Nanobody mutations against a ketosteroid isomerase-related protein

The target was a ketosteroid isomerase-related protein from Bradyrhizobium: MPSHVDLAKLFLNILGSGNLSSLKDIFSEDIRIEYPGLRAVTGSGKVVLLLKRIFSQFETLRFEALDFIQDGEKLCVTWKNDGRLKTGDAFRNEGATVLHIKNGAIDYVSDYFKYDRKDTQP

The starting nanobody, numbered sequentially along its chain: QVKLEESGGGLVQAGGSLRLSCAASGSISSILVMGWFRQAPGKEREFVADIEFEEDSTYYADSVKGRFTIYRDNYKNTVYLQMNSLKPEDTAVYYCNAVIPFSRGPYWGQGTQVTVSS

Predicted structure:
Amino acid sequence: MPSHVDLAKLFLNILGSGNLSSLKDIFSEDIRIEYPGLRAVTGSGKVVLLLKRIFSQFETLRFEALDFIQDGEKLCVTWKNDGRLKTGDAFRNEGATVLHIKNGAIDYVSDYFKYDRKDTQP
Amino acid sequence: QVKLEESGGGLVQAGGSLRLSCAASGSISSILVMGWFRQAPGKEREFVADIEFEEDSTYYADSVKGRFTIYRDNYKNTVYLQMNSLKPEDTAVYYCNAVIPFSRGPYWGQGTQVTVSS
Repeated sequence: MPSHVDLAKLFLNILGSGNLSSLKDIFSEDIRIEYPGLRAVTGSGKVVLLLKRIFSQFETLRFEALDFIQDGEKLCVTWKNDGRLKTGDAFRNEGATVLHIKNGAIDYVSDYFKYDRKDTQP
Repeated sequence: QVKLEESGGGLVQAGGSLRLSCAASGSISSILVMGWFRQAPGKEREFVADIEFEEDSTYYADSVKGRFTIYRDNYKNTVYLQMNSLKPEDTAVYYCNAVIPFSRGPYWGQGTQVTVSS
């Protein structure tokens, strides 16, 4: 049986793969996502659609999971990513994702992006 | 490298109208949402309206429903806020806001003042 850590790694790997339809295999039917700046989205179909729009802009993308903090059904994974947009621009980000995992499925996702003072000032 | 530039604020009598504009420029790959928040002196910033770019879905604070209309120019990353039947309580600095994938926070403009006199 895959651990909660294994499921979190699989989730991040799928996000970087461009094959986001396989997320349905690890999401609960009523999964809820809280993405920074957006209203919460509920339902596996709607959540997969949102993630497809966000991640379809990448030609390449790779996540590196850093730390895992687990307490019962809740898991926080910190990560970095890097890749290339389809526009040709290089891309990098880092943050944390809080997951709730029940019965081998993810039923909640919340993303938090790390602030970098130098990168956010015009 | 995204810049938001608001315009269209000013002084208007109660019952009047104004149209705010917000143009997004710079090196962007995708905008998910653009919208407006406002802040009166001594108050917390509050949501006014936004538009989701995929389906042009619009959302409004209860206090402005029926009086304000948000829409965008499909050829530009520009949104407009048509404000009708203005009331003195609409007086605030109006800030344009944009949500872009993987941003470390929402992008904000510098604000435009709207003053509604009674």

All structures and binding effects described here are computational predictions, not experimental measurements.

The first round introduced E54R/P101S into the starting binder. E54, in CDR2, had packed against target R53 and formed a salt bridge with it, while P101, in CDR3, lay against target I54 and Q57. The mutant was predicted to bind far more weakly and was dropped. It had no reliable docking arrangement. Facing one arginine with another and removing a rigid proline were both plausible causes.

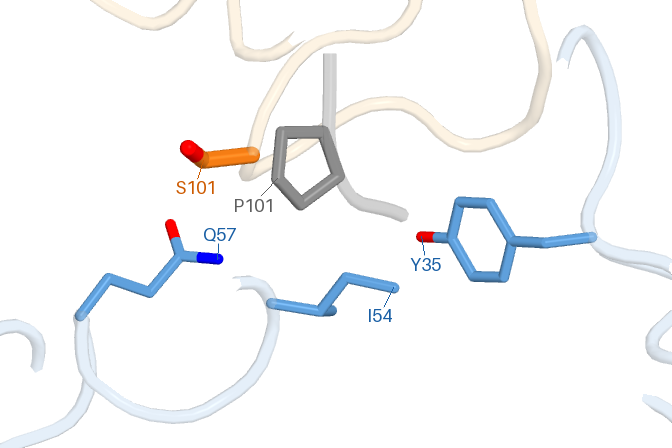
P101S beside target Y35, I54 and Q57, with the old side chain in gray, the new one in orange and target residues in blue. These views use one predicted model apiece and draw its polar contacts as dashes; the text goes by what most predictions agree on, which may be fewer bonds.

Round two tried P101W/F102I. Next to the proline, binder F102 had sat among target I54, F55, F58, F91, N93 and F113, its backbone hydrogen-bonded to Y35. Predicted binding was diminished, so the starting design stayed. The complex could not be modelled with confidence, but a bulky indole and a branched aliphatic side chain may have fitted this largely aromatic pocket poorly.

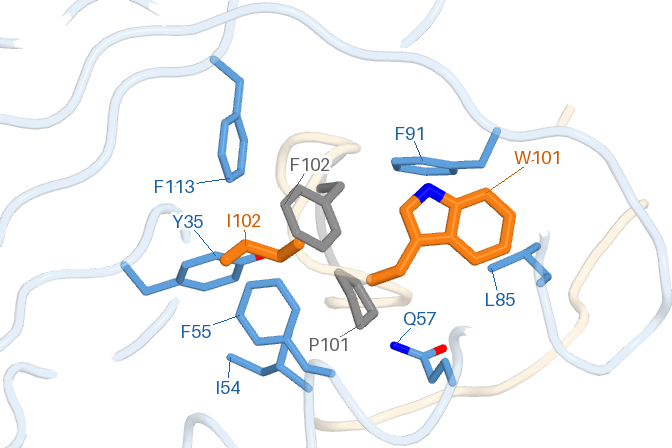
P101W/F102I among target Y35, I54, F55, F91 and F113.

Next came L32V in CDR1, where the leucine had rested on target L38. This single mutation was predicted to diminish binding sharply and was not kept. No dependable pose emerged. Valine is hydrophobic too, which suggested that leucine's reach and shape mattered beyond its greasiness.

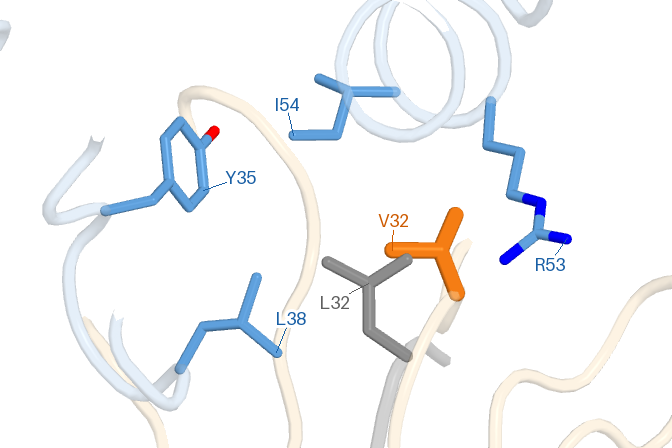
L32V near target Y35, L38, R53 and I54.

Round four combined Y59P, at a binder tyrosine that lay against target R39, with F102V in the aromatic pocket. The pair was predicted to bind much worse and was discarded. Its placement on the target was uncertain. Proline could have distorted the strand flanking CDR2, and valine offered the pocket less surface, but the two effects could not be separated.

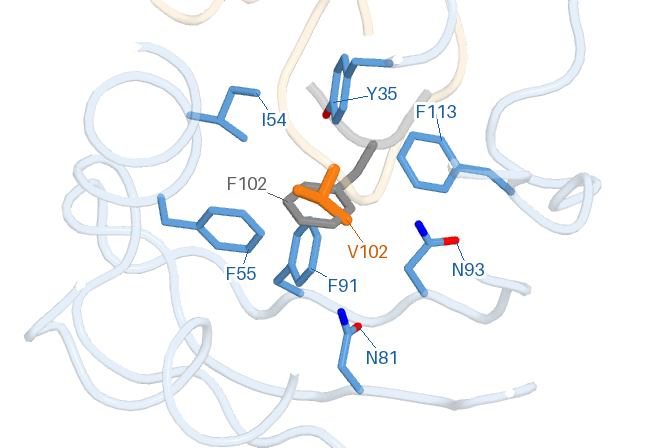
F102V with target Y35, I54, F55, F91 and F113.

In round five the mutations were F53W/R104I. Binder F53 had made no consistent contact. R104 had packed on target Y115 and D119, formed a salt bridge with D119 and hydrogen-bonded to the K114 backbone. The pair was predicted to boost binding greatly, giving a new best design so far.

The binder settled into a shifted pose, with W53 against target R53, and I104 packed on target D116 and hydrogen-bonded to it through the backbone. The backbones of binder F102 and G105 gained hydrogen bonds to target R117 and K118, and binder S29 now packed on target Q57. An indole makes a good partner for arginine, and the closer fit of CDR3 to the target's C-terminal loop may have outweighed the lost salt bridge. Neither mutation was tested alone.

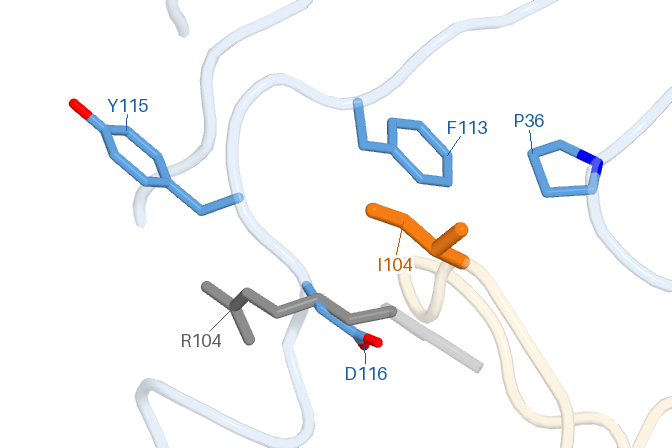
R104I near target P36, F113, Y115 and D116, with the old binder laid onto the new pose.

On that background, round six made S103R. The CDR3 serine had only grazed target P36, F113, D116, R117 and K118. The arginine variant was predicted to bind more weakly and was set aside. R103 merely brushed target F113 and D119. Binder W108 gained a backbone hydrogen bond to target Q121, but those from binder F102, I104 and G105 to the target's 116–118 segment disappeared. The large side chain had probably disturbed the close approach of the two loops.

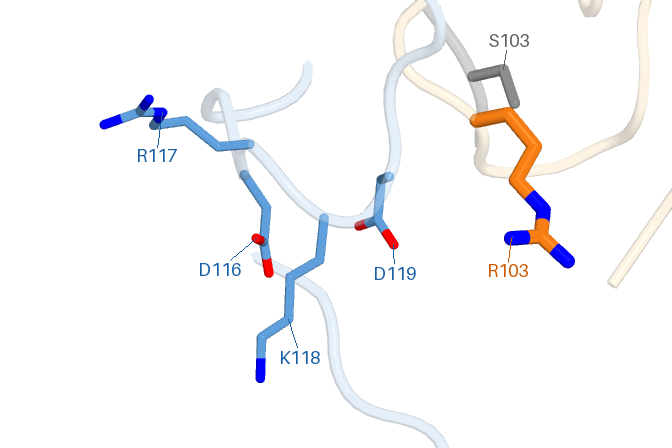
S103R beside target D116, R117, K118 and D119.

Round seven tested F102H/Y107V. Binder F102 had occupied the pocket and bonded to target Y35 and R117 through its backbone, while Y107 had packed on target K118 and hydrogen-bonded to Q121. Predicted binding fell steeply, and the pair was rejected. In an altered pose, H102 touched target F58, L85 and F91, and V107 had no lasting partner. Binder F37, F47 and D50 picked up packing around target G37 and R39, while CDR1 lost its hold on target R53 and Q57. A more polar ring in the pocket or the missing tyrosine could have been responsible.

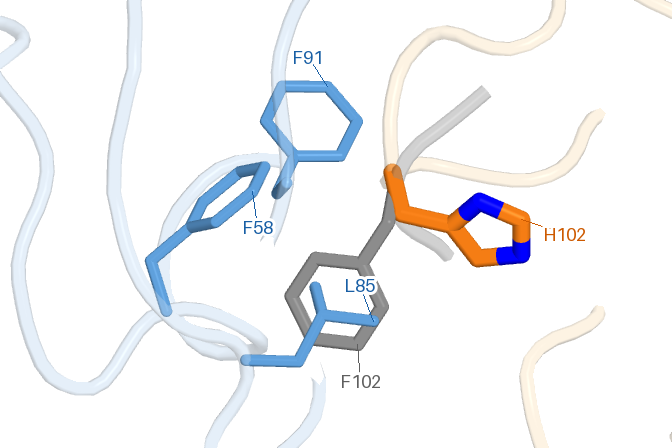
F102H with target F58, L85 and F91, the old binder overlaid on the new pose.

S27H/F102A followed, changing the same phenylalanine and a CDR1 serine whose backbone had hydrogen-bonded to target Q121. The result was predicted to bind about as well as the best design so far, which was retained. Again the binder moved. H27 made no stable contact, A102 touched only target L85, and the CDR1 bonds to target R53 and Q57 were lost. However, binder E52 formed salt bridges with target R39 and R53, and binder F47 packed on R39. These may have compensated, so F102 seemed central to one binding arrangement without being required in all.

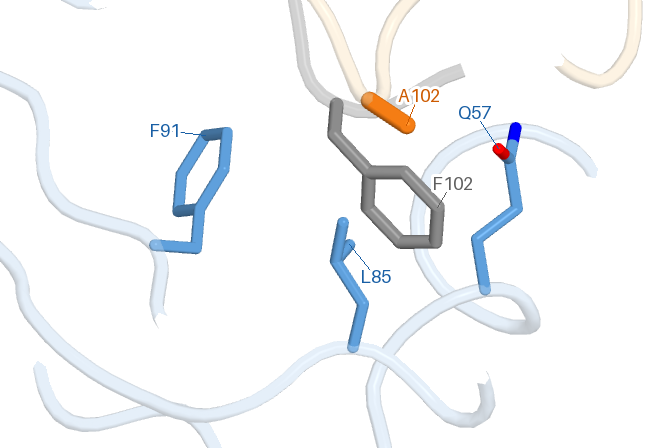
F102A with target Q57, L85 and F91, the old binder overlaid on the new pose.

Round nine made V33Q, at a CDR1 position that packed on target L38. The mutation was predicted to boost binding and was carried forward. Q33 still packed on L38, so the contacts did not explain the gain. Glutamine's longer, unbranched stem may simply have fitted better.

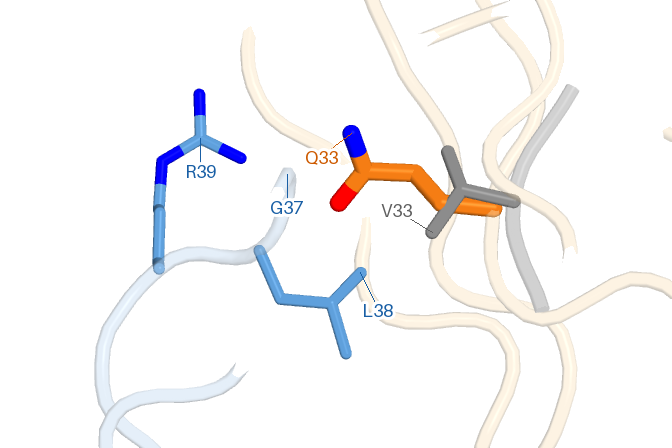
V33Q beside target G37, L38 and R39.

In round ten, L32K replaced a binder leucine that now nestled among target Y35, L38, R53 and I54. The lysine variant was predicted to bind far worse and was abandoned. It could not be docked convincingly. A positive charge in a mostly hydrophobic site next to an arginine would be costly, and together with L32V this suggested that the site selected for both shape and nonpolar character.

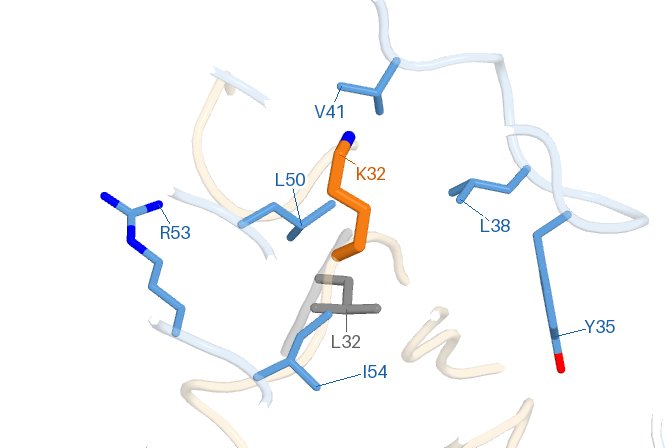
L32K among target Y35, L38, L50, R53 and I54.

Round eleven paired D50G with S103D. Binder D50 had formed a salt bridge with target R39, and S103 had lightly touched the C-terminal loop. The combination was predicted to diminish binding severely and went no further. G50 had no regular partner. D103 formed a salt bridge with target K118, packed on R117 and bonded to its backbone, but also sat near the negative D116. Binder E54 gained packing on target R53, whereas binder S29 lost target Q57 and binder F102 its packing on R117. Charge repulsion and loss of the R39 salt bridge were both reasonable suspects.

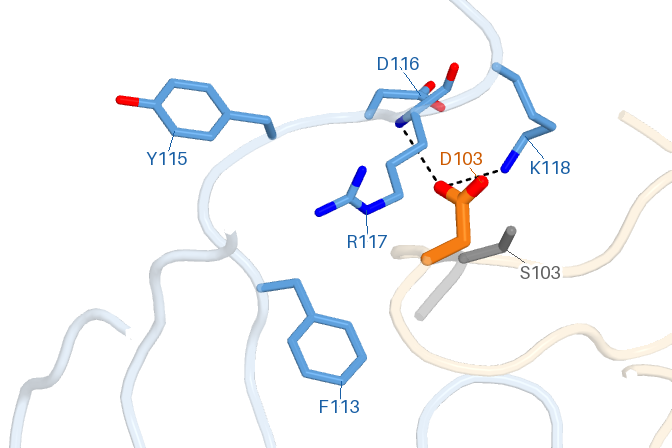
S103D beside target F113, Y115, D116, R117 and K118.

Round twelve tried I104L, where the binder's isoleucine had packed on target Y115 and D116 and made a backbone hydrogen bond to D116. Predicted binding was essentially unchanged, and isoleucine stayed. L104 kept both interactions with D116 and traded Y115 for F113. Either aliphatic shape apparently served.

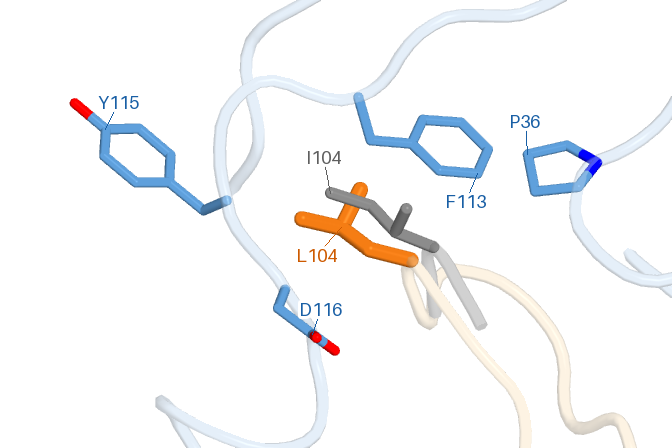
I104L near target P36, F113, Y115 and D116.

Round thirteen changed two CDR2 glutamates with E54V/E55Q. Binder E54 had by then lost its original salt bridge and lay on target L49, while E55 only skimmed target K46 and L49. This design was predicted to bind more tightly and became the best design so far. V54 packed on target L49, L50 and R53, and Q55 on target K46. Neutral side chains probably lay more comfortably than carboxylates on this leucine-bearing helix, although the gain could not be assigned to either alone.

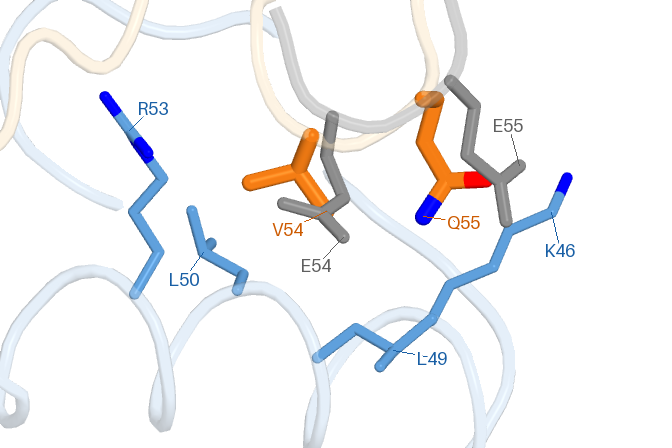
E54V/E55Q against target K46, L49, L50 and R53.

Q55W then replaced the binder glutamine resting on target K46. It was predicted to leave binding much the same and was not adopted. W55 reached target V41 and L50 as well as K46. The site evidently had room for a large ring, but broader contact brought no clear benefit.

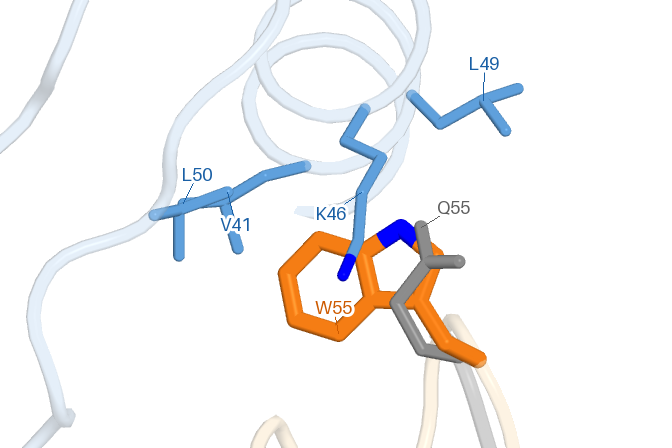
Q55W with target V41, K46, L49 and L50.

Round fifteen introduced S103K/G105L in CDR3. The serine had come to hydrogen-bond with target D116, which the glycine just brushed. The pair was predicted to bind neither better nor worse and was left out. K103 formed a salt bridge with target D119, binder F102 gained packing on target N93, and L105 found no consistent contact. Meanwhile binder P101 lost its backbone bond to target R117, and I104 its packing on D116. As with arginine, a long side chain at 103 accompanied a looser grip on this loop, perhaps offset here by the new salt bridge.

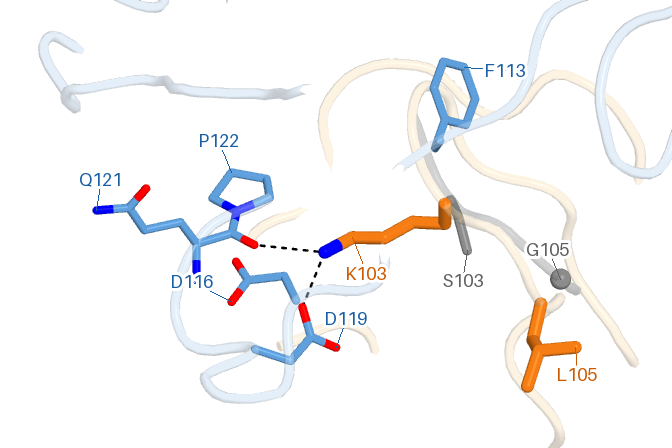
S103K/G105L near target F113, D116, D119, Q121 and P122.

In round sixteen, Y59W exchanged the binder ring lying against target R39. Predicted binding hardly moved, so the tyrosine remained. W59 packed on the same arginine, suggesting that either aromatic face was adequate.

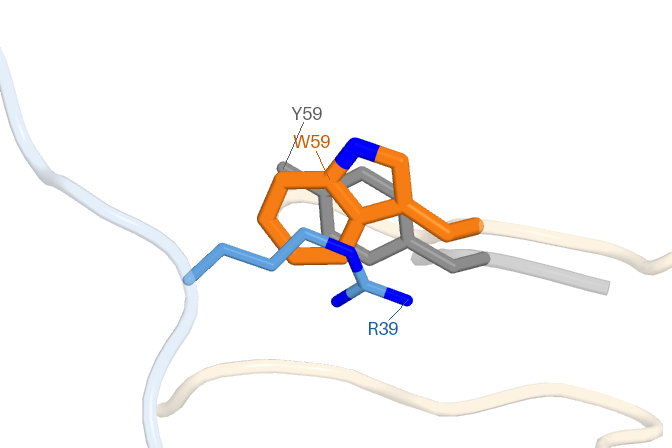
Y59W beside target R39.

Round seventeen made D50W/P101Y. Binder D50 had paired with target R39, and P101 had packed on target I54, with a backbone hydrogen bond to R117. The mutant was predicted to bind far more weakly and was rejected. With no trustworthy pose, the cause remained open: the pair removed a salt bridge, released the proline's constraint on CDR3 and added considerable bulk.

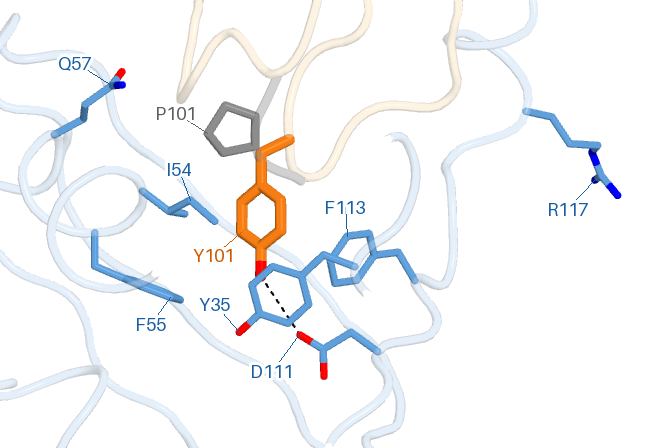
P101Y among target Y35, I54, F55, Q57, F113 and R117.

Round eighteen tested S29D/E52S. Binder S29 had packed on and hydrogen-bonded to target Q57, while E52 made only glancing contact with target R39. No appreciable change in binding was predicted, and the pair was not kept. Neither new residue held a contact, and binder S30 lost its interactions with target R53. In possible compensation, binder L32 reached target L50, binder Q55 bonded to the target K46 backbone, and the backbone of binder G105 bonded to target K118.

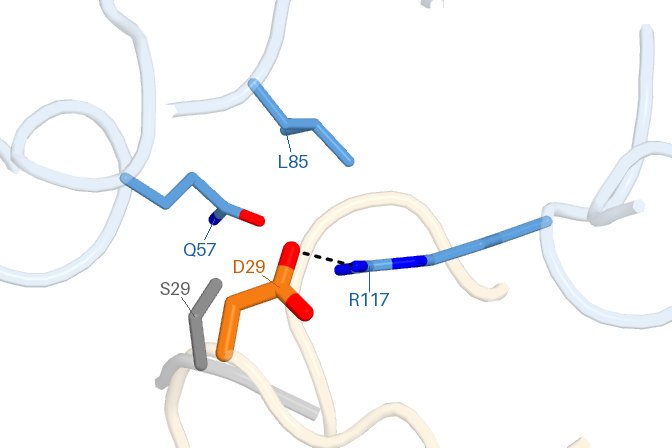
S29D near target Q57, L85 and R117.

The best design overall was therefore that of round thirteen, carrying V33Q/F53W/E54V/E55Q/R104I. It had a confidently modelled interface and was predicted to bind far better than the starting nanobody.

Its sequence was: QVKLEESGGGLVQAGGSLRLSCAASGSISSILQMGWFRQAPGKEREFVADIEWVQDSTYYADSVKGRFTIYRDNYKNTVYLQMNSLKPEDTAVYYCNAVIPFSIGPYWGQGTQVTVSS

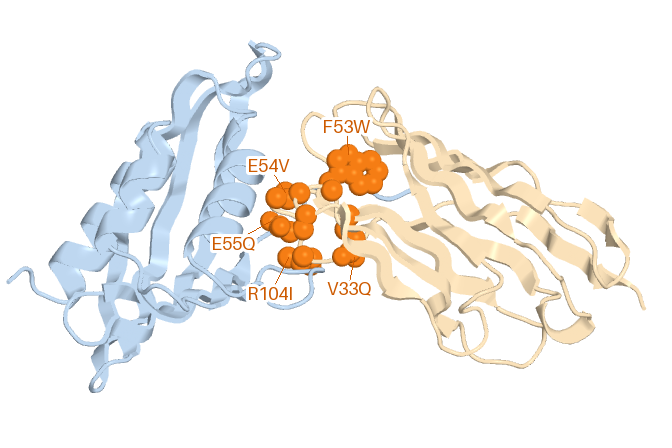
The whole final complex, with the target in pale blue, the binder in pale orange and side chains that differ from the start as orange spheres.

For this target, the predictions favor a hydrophobic center built on binder L32 and P101–F102. Leucine at 32 suits the site between target Y35, L38, R53 and I54, with glutamine preferred over valine at 33. Phenylalanine at 102 fills the pocket lined by target F55, F58, F91 and F113, although a design with alanine held its own in another pose. Along the target's K46–R53 helix, the favored CDR2 offers tryptophan at 53, valine at 54 and a neutral residue at 55. Target R39 is served by aspartate at binder position 50 and an aromatic ring at 59. The target's C-terminal loop is met by serine at 103 and isoleucine or leucine at 104, with backbone hydrogen bonds from CDR3.

The predictions argue most directly against valine or lysine at binder position 32 and arginine at 103. Replacing D50 or P101 also looks risky, though each was changed only alongside another mutation. Larger rings at 55 and 59 are tolerated but offer no predicted gain in binding.